An exposed beta strand is an awkward thing to bind. Its backbone offers hydrogen bonds to a partner strand, but water offers them too, so a binder generally has to hold its own strand in register and also suit the mix of greasy and charged side chains nearby. That was the problem at this site on TsaE, a tRNA threonylcarbamoyladenosine biosynthesis protein from Betaproteobacteria, and the candidate was a 77-residue minibinder. Every structure and effect on binding described here came from computation, not experiment.

Target sequence: MNAPLATLAIELPDAAATDALGARFAAVLRAPLHLQLHGDLGAGKTSFIRATLRALGHTGPVRSPTYAIVEGYSLAPALRASENDSRIAFYHFDFYRFNRDEDWLDAGLRDHFADNAVCAVEWPEQAGELLPPPDLALHLDYAGDGRHARLDAFSERGRECLNALASPAAA

Starting binder: SPLLEMKDEGGEIPLQLMPDENGIMLIASFGLDDEEKEKVYKQAIEKVEKSEELTEKQKKRFRTMLERLLKRAEENQ

Predicted starting complex, target first:
């Protein structure tokens, strides 16, 4: 296992803190970015993605795309409005039902990772080496009424994201 | 602003401990290999326990976080 370039260890005392982390992530998020999410069922992976999408302006329901594998969003976050980059393509993957020994990642699915987009991937271990390397890995573990989270960066883009996430943001 | 910063002999900051206004607590570490992680996390635990700026609740929370990081670094040996 390669050592990460940076790590952000995070204590989340309750579900509201998970939502706040998602909103904080949305405020610094820039495409392209490949985020892999790790944790048992109910650990908060989909909740984090939902909070991120809501902060990016999504108003509808957010469910993990366990059957369809991927759900796409086109979002225009006011908080990070750049004069040159007004929309973010966001792809939410769930590989829970995927079996890398019997399945393959068709060209349509692989193309999302080559796009100028954010790819947030639940259950990446089910696809294994068929996925490109992540920029960031988020690990969520139960901790009583809250969660312990760890973000590891494996690329300079991931490190820049973690640096921004760790910095006090101007309102 | 971080509550505690750990600097190496060259003045680089490999570890920062930061509370957040939303009750989130963060530990950011940079450029540490597995051997360095064990040393730095142990030193950070000592600094947390001796801190006059941290509340007892903050000390317990940061100590718990650092102990988890240390255990993980030891498991990667």
């Amino acid at each position: 296992m390669n050592a990460p370039l940076a790590t952000l260890a995070i204590e989340l005392p309750d579900a509201a803190a998970t939502d706040a982390l998602g909103a904080r992530f949305a405020a610094v998020l820039r495409a392209p970015l490949h985020l892999q999410l790790h944790g048992d069922l109910g650990a908060g992976k989909t909740s984090f993605i939902r909070a991120t999408l809501r902060a990016l302006g999504h108003t509808g329901p957010v469910r993990s795309p366990t059957y369809a594998i991927v759900e796409g969003y086109s979002l225009a976050p006011a908080l990070r409005a750049s004069e040159n980059d007004s929309r973010i393509a966001f792809y939410h993957f769930d590989f829970y039902r995927f079996n890398r020994d019997e399945d393959w990642l068709d060209a349509g699915l692989r193309d999302h990772f080559a796009d100028n987009a954010v790819c947030a991937v639940e259950w990446p271990e089910q696809a294994g080496e068929l996925l490109p390397p992540p920029d960031l890995a988020l690990h969520l573990d139960y901790a009583g009424d809250g969660r312990h989270a760890r973000l590891d960066a494996f690329s300079e883009r991931g490190r820049e994201c973690l640096n921004a996430l760790a910095s006090p943001a101007a309102a | 602003s971080p509550l505690l910063e750990m600097k190496d002999e060259g003045g680089e900051i490999p570890l920062q401990l930061m509370p957040d206004e939303n009750g989130i607590m963060l530990i950011a570490s940079f450029g540490l290999d597995d051997e360095e992680k064990e040393k730095v996390y142990k030193q950070a635990i000592e600094k947390v326990e001796k801190s006059e700026e941290l509340t007892e609740k903050q000390k317990k929370r940061f100590r718990t976080m650092l102990e988890r990081l240390l255990k993980r670094a030891e498991e990667n040996q």

In the starting model, the binder's third strand ran alongside the target's strand, with binder M25, I27, S29 and the loop residue G31 making backbone hydrogen bonds to target E11, A9, T7 and L5, respectively. Binder L26 and F30 added side-chain packing. The binder's second helix contributed R61, M65, R68, L69 and R72, which between them touched target A9 to E11, D141, H148 and R150. This design was the current lead when the trials began.

Trial 1 was F30->L, and the complex was predicted to hold together less tightly than with the current lead. Binder F30, late in the third strand, had rested against target A6 and N163, whereas the leucine variant could not be placed reliably. Leucine is still hydrophobic, so the ring's greater size or flat face may have been what mattered.

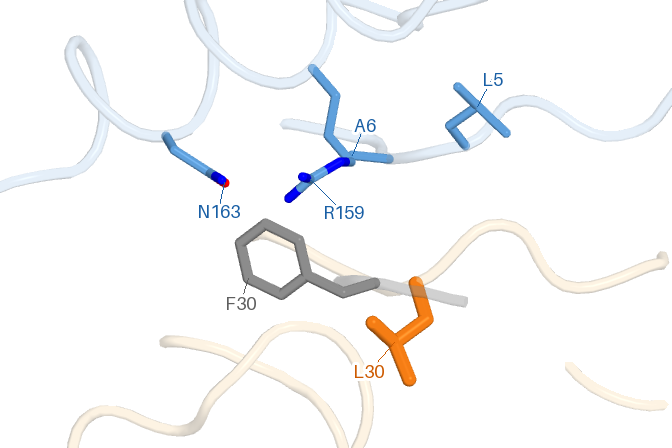
F30->L is shown near target L5, A6, R159 and N163, with the old side chain in gray, the new one in orange and target residues in blue. Here and below, any dashes link polar atoms that lie close in one sampled model; the text follows the consensus of the predictions, so the two can differ.

Trial 2 was L69->T, and its computed effect was to reduce binding relative to the current lead. From the second helix, binder L69 had covered target A9. With threonine, no dependable binding arrangement emerged. An alanine projects only a methyl group, and a short, polar threonine probably could not reach and bury it as leucine had. Threonine is also a poorer helix former.

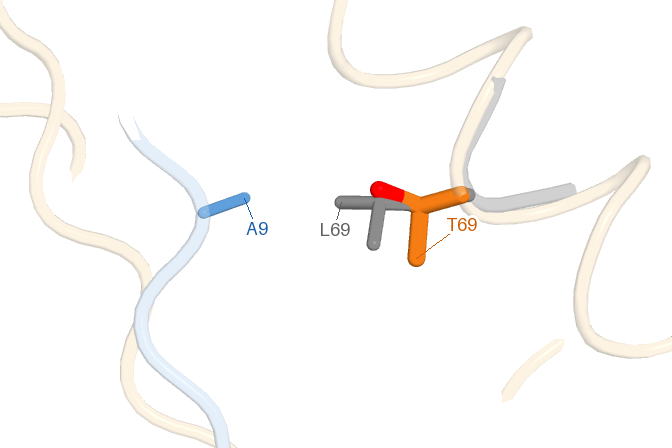
L69->T is shown beside target A9, with the variant laid onto the earlier design's pose.

In trial 3, K37->W, predicted affinity sank below that of the current lead. Binder K37, in the first helix, had only grazed target P4, and the tryptophan variant's position on the target was uncertain. So faint a contact explains little, although a bulky ring may have been hard to accommodate where a flexible, charged chain had been.

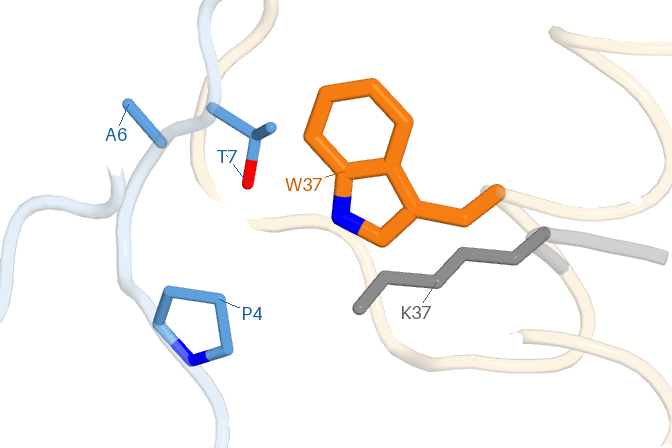
K37->W is shown with target P4, A6 and T7.

Trial 4, M25->N/G31->F, left the design a weaker binder than the current lead in the prediction. These binder positions had bracketed the strand pairing, bonding through their backbones to target E11 and L5, and the variant found no convincing fit. Asparagine is a poor strand former, and phenylalanine adds bulk while restricting the loop's backbone. Either could have disturbed the pairing.

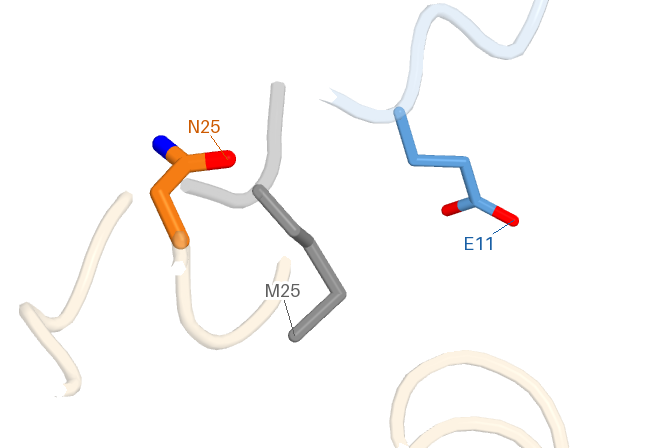
M25->N is shown beside target E11, with the variant superimposed on the earlier design's pose.

Trial 5 was L26->K/I27->M, which gave a looser modelled complex than the current lead. In the middle of the third strand, binder L26 had nestled against target L8 and I10, while binder I27 paired with the backbone of target A9. The variant had no trustworthy docked structure. A charge facing two aliphatic side chains is the natural suspect, but the methionine came with it and cannot be cleared.

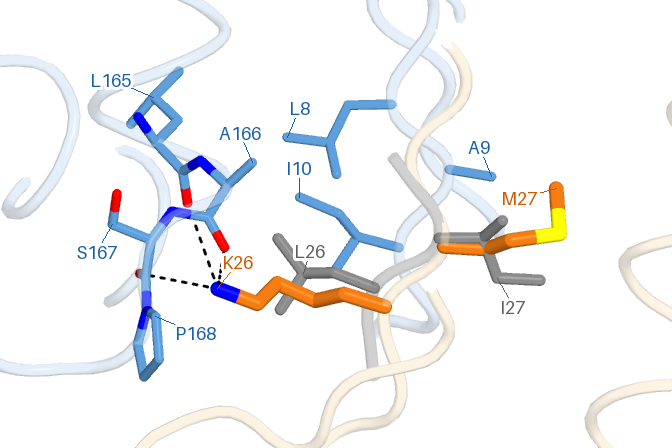
L26->K/I27->M is shown with target L8, A9, I10 and L165 to P168.

What R61->L did in trial 6 was reduce predicted binding relative to the current lead. Binder R61, on the second helix, had both lain against target E11 and formed a salt bridge with it. With leucine there, the binding mode was unresolved. Leucine keeps some hydrocarbon surface but offers a carboxylate no partner, which suggests that arginine's charge and reach were useful.

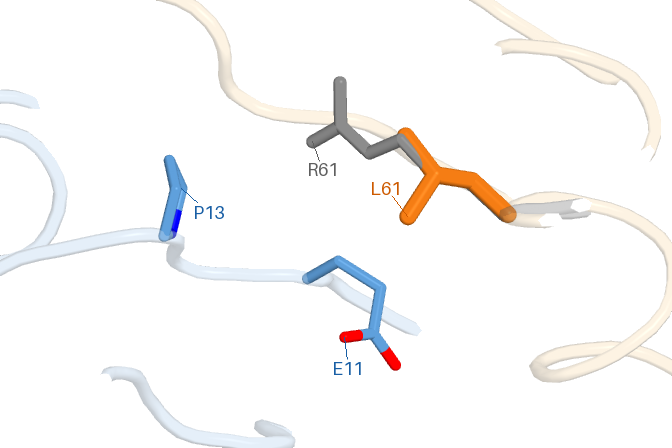
R61->L is shown with target E11 and P13.

In trial 7, P19->V/L54->I, predicted affinity rose far above that of the current lead. Neither binder position, 19 in the second strand or 54 in a loop, touched the target consistently before or after. Elsewhere, binder N22 lost its contact with target A20, and binder I24 lost those with target L12 and A20, so the contacts do not explain the gain. One possibility is a better-formed binder sheet, since valine favors strands and restores the backbone NH that proline lacks. The substitutions were not tested separately, and both were carried forward in the new lead.

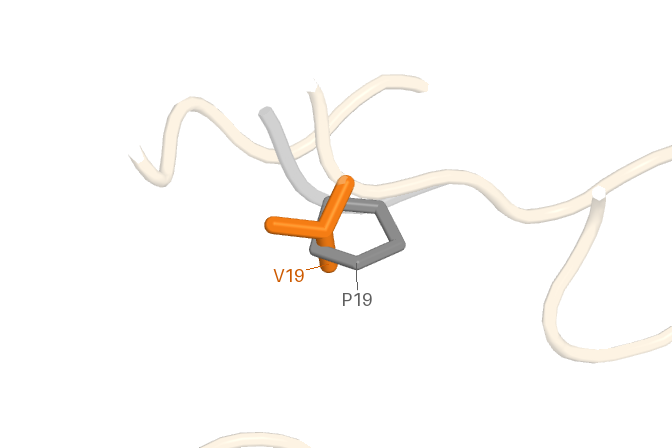
P19->V is shown on the binder, with no target residue close enough to be drawn.

Trial 8, P14->V/G31->D, made the design a stronger predicted binder than the current lead. Binder position 14, in the second strand, had no lasting target contact with either residue. Binder D31 kept the backbone hydrogen bond to target L5 and added a salt bridge to target R159, while binder F30 lost the contacts it had made in the lead with target R159 and N163. The new charge pair is an attractive explanation, but removing another strand proline may also have helped. Both substitutions were kept.

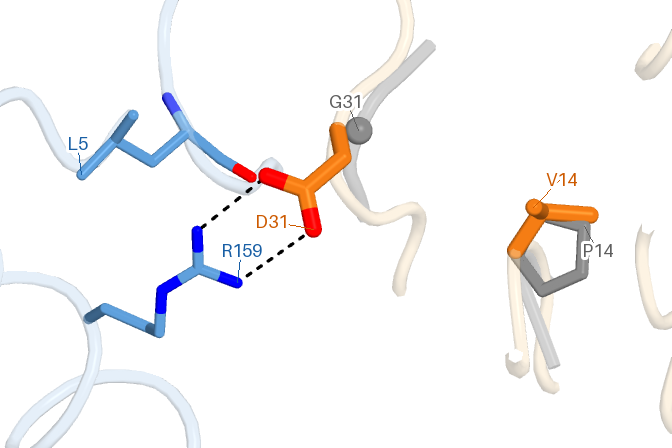
P14->V/G31->D is shown with target L5 and R159.

Trial 9 was M25->L, and the modelled complex was much tighter than with the current lead. Binder L25 retained the backbone pairing with target E11, gained a further backbone-mediated hydrogen bond to it, and packed against it. Neighboring binder I24 also came into contact with that glutamate. Leucine is branched and less flexible than methionine, and it may have seated this end of the strand more snugly, since even glutamate has methylene groups to pack against. This gain belonged to a single substitution, which joined the current lead.

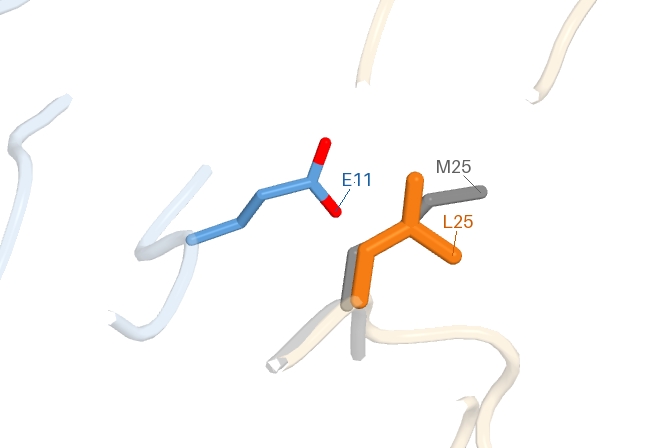
M25->L is shown beside target E11.

Trial 10 was I27->Q/F30->Y, and it sharply reduced computed binding relative to the current lead. Binder Q27 still paired with target A9 and binder Y30 still lay on target A6, but binder L25 lost its extra hydrogen bond to target E11. That is a modest visible change for so large a drop. Both substitutions added polarity to the third strand, and glutamine also gave up isoleucine's strand-favoring branch, so the cause remained open.

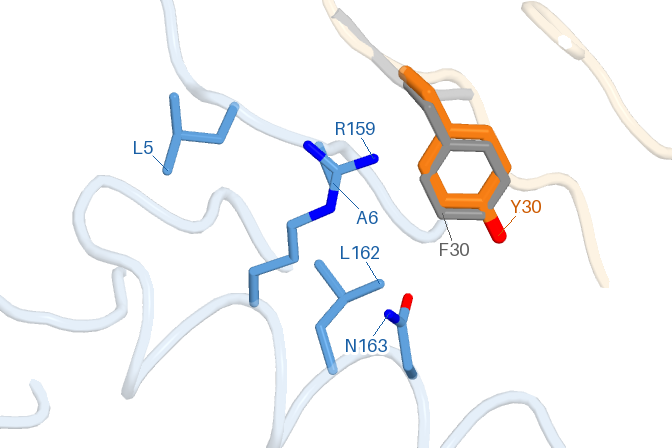
F30->Y is shown with target L5, A6, R159, L162 and N163.

In trial 11, I27->K/A28->G, expected affinity fell far below that of the current lead. Binder I27 had bonded to the backbone of target A9, and binder A28 had lightly brushed target T7 and L8. The variant settled into no clear position. Losing a beta-branched residue and placing a flexible glycine next to it could have loosened the center of the pairing strand.

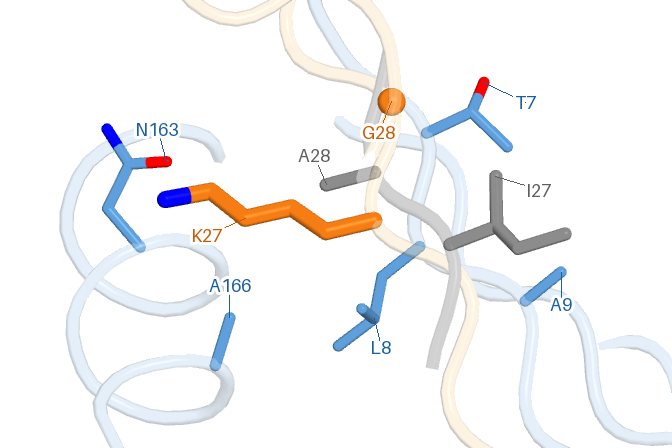
I27->K/A28->G is shown with target T7, L8, A9, N163 and A166.

Trial 12, I24->A/L69->K, left a far weaker predicted binder than the current lead. Binder I24, on the third strand, had leaned on target E11 and P13, and binder L69 on target A9. No reliable complex was obtained for the variant. Alanine presumably shortened one packing contact while lysine brought charge to another. That fits the earlier L69->T result, although the shares of the two substitutions here are unknown.

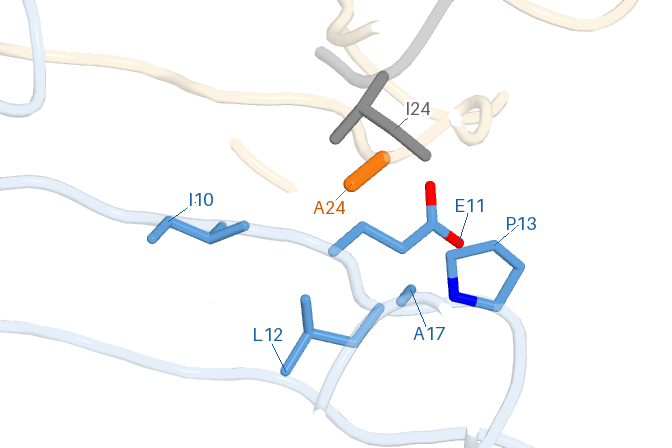
I24->A is shown with target I10, E11, L12, P13 and A17.

Trial 13 was S29->G, and the complex was computed to be less tight than with the current lead. Binder G29 preserved the backbone hydrogen bond to target T7, but a hydrogen bond that binder K37 had made to the same threonine in the lead disappeared. Glycine may have made the third strand more mobile and unsettled its surroundings, so keeping the backbone bond was evidently not enough.

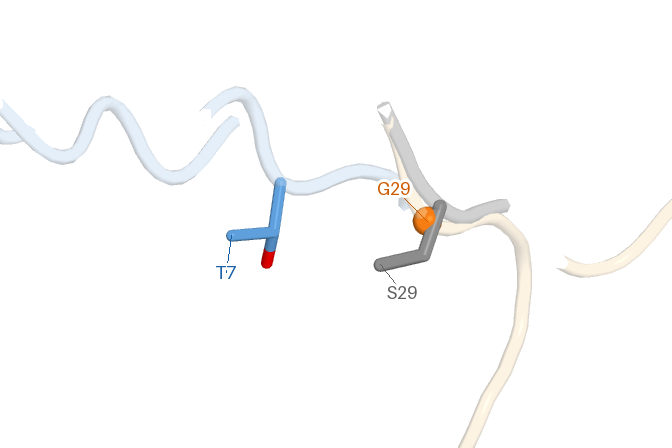
S29->G is shown beside target T7.

What L25->Q/I27->E did in trial 14 was greatly reduce predicted binding relative to the current lead. Binder L25 had hydrogen-bonded to and packed against target E11, and binder I27 had paired with target A9. The variant could not be docked with any certainty. Glutamine and glutamate can make the same backbone bonds in principle, so the likelier trouble was the loss of hydrophobic side chains that supported the strand or its packing.

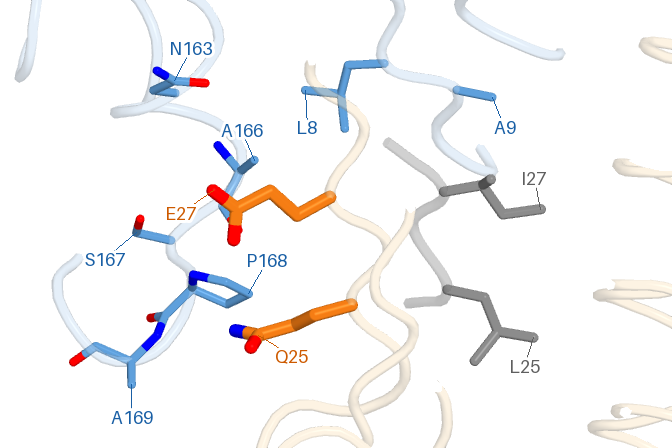
L25->Q/I27->E is shown laid onto the earlier design's pose, with target residues including L8, A9, N163 and A166.

In trial 15, G23->L/S29->K, modelled affinity dropped far below that of the current lead. Binder G23, at the start of the third strand, had made only glancing contact with target E11, and binder S29 had paired with target T7. The variant's placement was ambiguous. Glycine may have allowed a backbone shape that leucine resists, or the long lysine may have crowded its neighbors, and this trial could not distinguish the two.

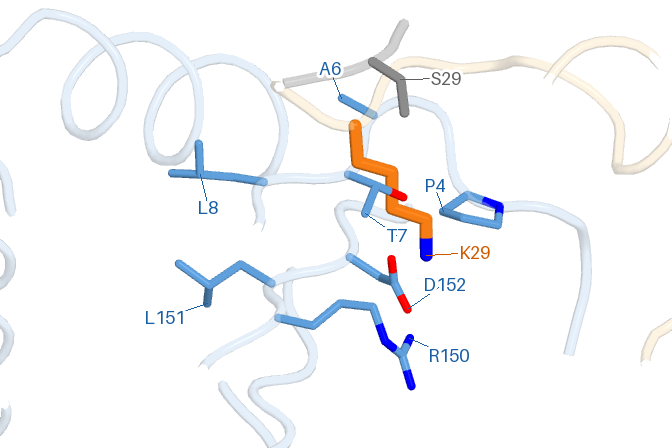
S29->K is shown superimposed on the earlier design's pose, with target residues including A6, T7, R150 and D152.

The best design overall was the one from trial 9, carrying P14->V/P19->V/M25->L/G31->D/L54->I. It was predicted to bind far better than the starting binder, and its interface was modelled with confidence.

Final binder: SPLLEMKDEGGEIVLQLMVDENGILLIASFDLDDEEKEKVYKQAIEKVEKSEEITEKQKKRFRTMLERLLKRAEENQ

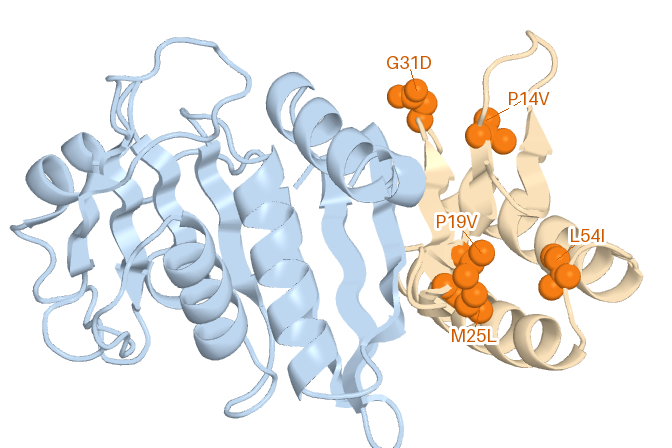
The whole final complex is shown with the target in pale blue, the binder in pale orange and the side chains that differ from the start as orange spheres.

What the predictions favored on this target was a well-supported pairing strand, with binder positions 25, 27, 29 and 31 bonding to the backbones of target E11, A9, T7 and L5. Single substitutions supported leucine over methionine at binder 25, serine over glycine at 29, and phenylalanine over leucine at 30, against target A6. The favored design also kept aliphatic residues at binder 24, 26 and 27, with 26 lying on target L8 and I10, although those positions were only changed in pairs. From the second helix, binder M65 and L69 covered the area around target A9.

Around that core, the predictions favored complementary charges. The clearest case was binder R61 against target E11, and lysine also did better than tryptophan at binder 37, which ended up bonded to target T7. Binder D31 against target R159 arrived in a successful pair, as did each proline-to-valine change in the binder's second strand. The final model also had salt bridges from binder D20 to target R24 and from binder R72 to target D141, with that arginine close to the like-charged target R150, but no trial probed them. The changes to avoid, as far as these predictions went, were glycine within the paired stretch, polar or charged replacements for its hydrophobic residues or for binder L69, and loss of the positive charge facing target E11.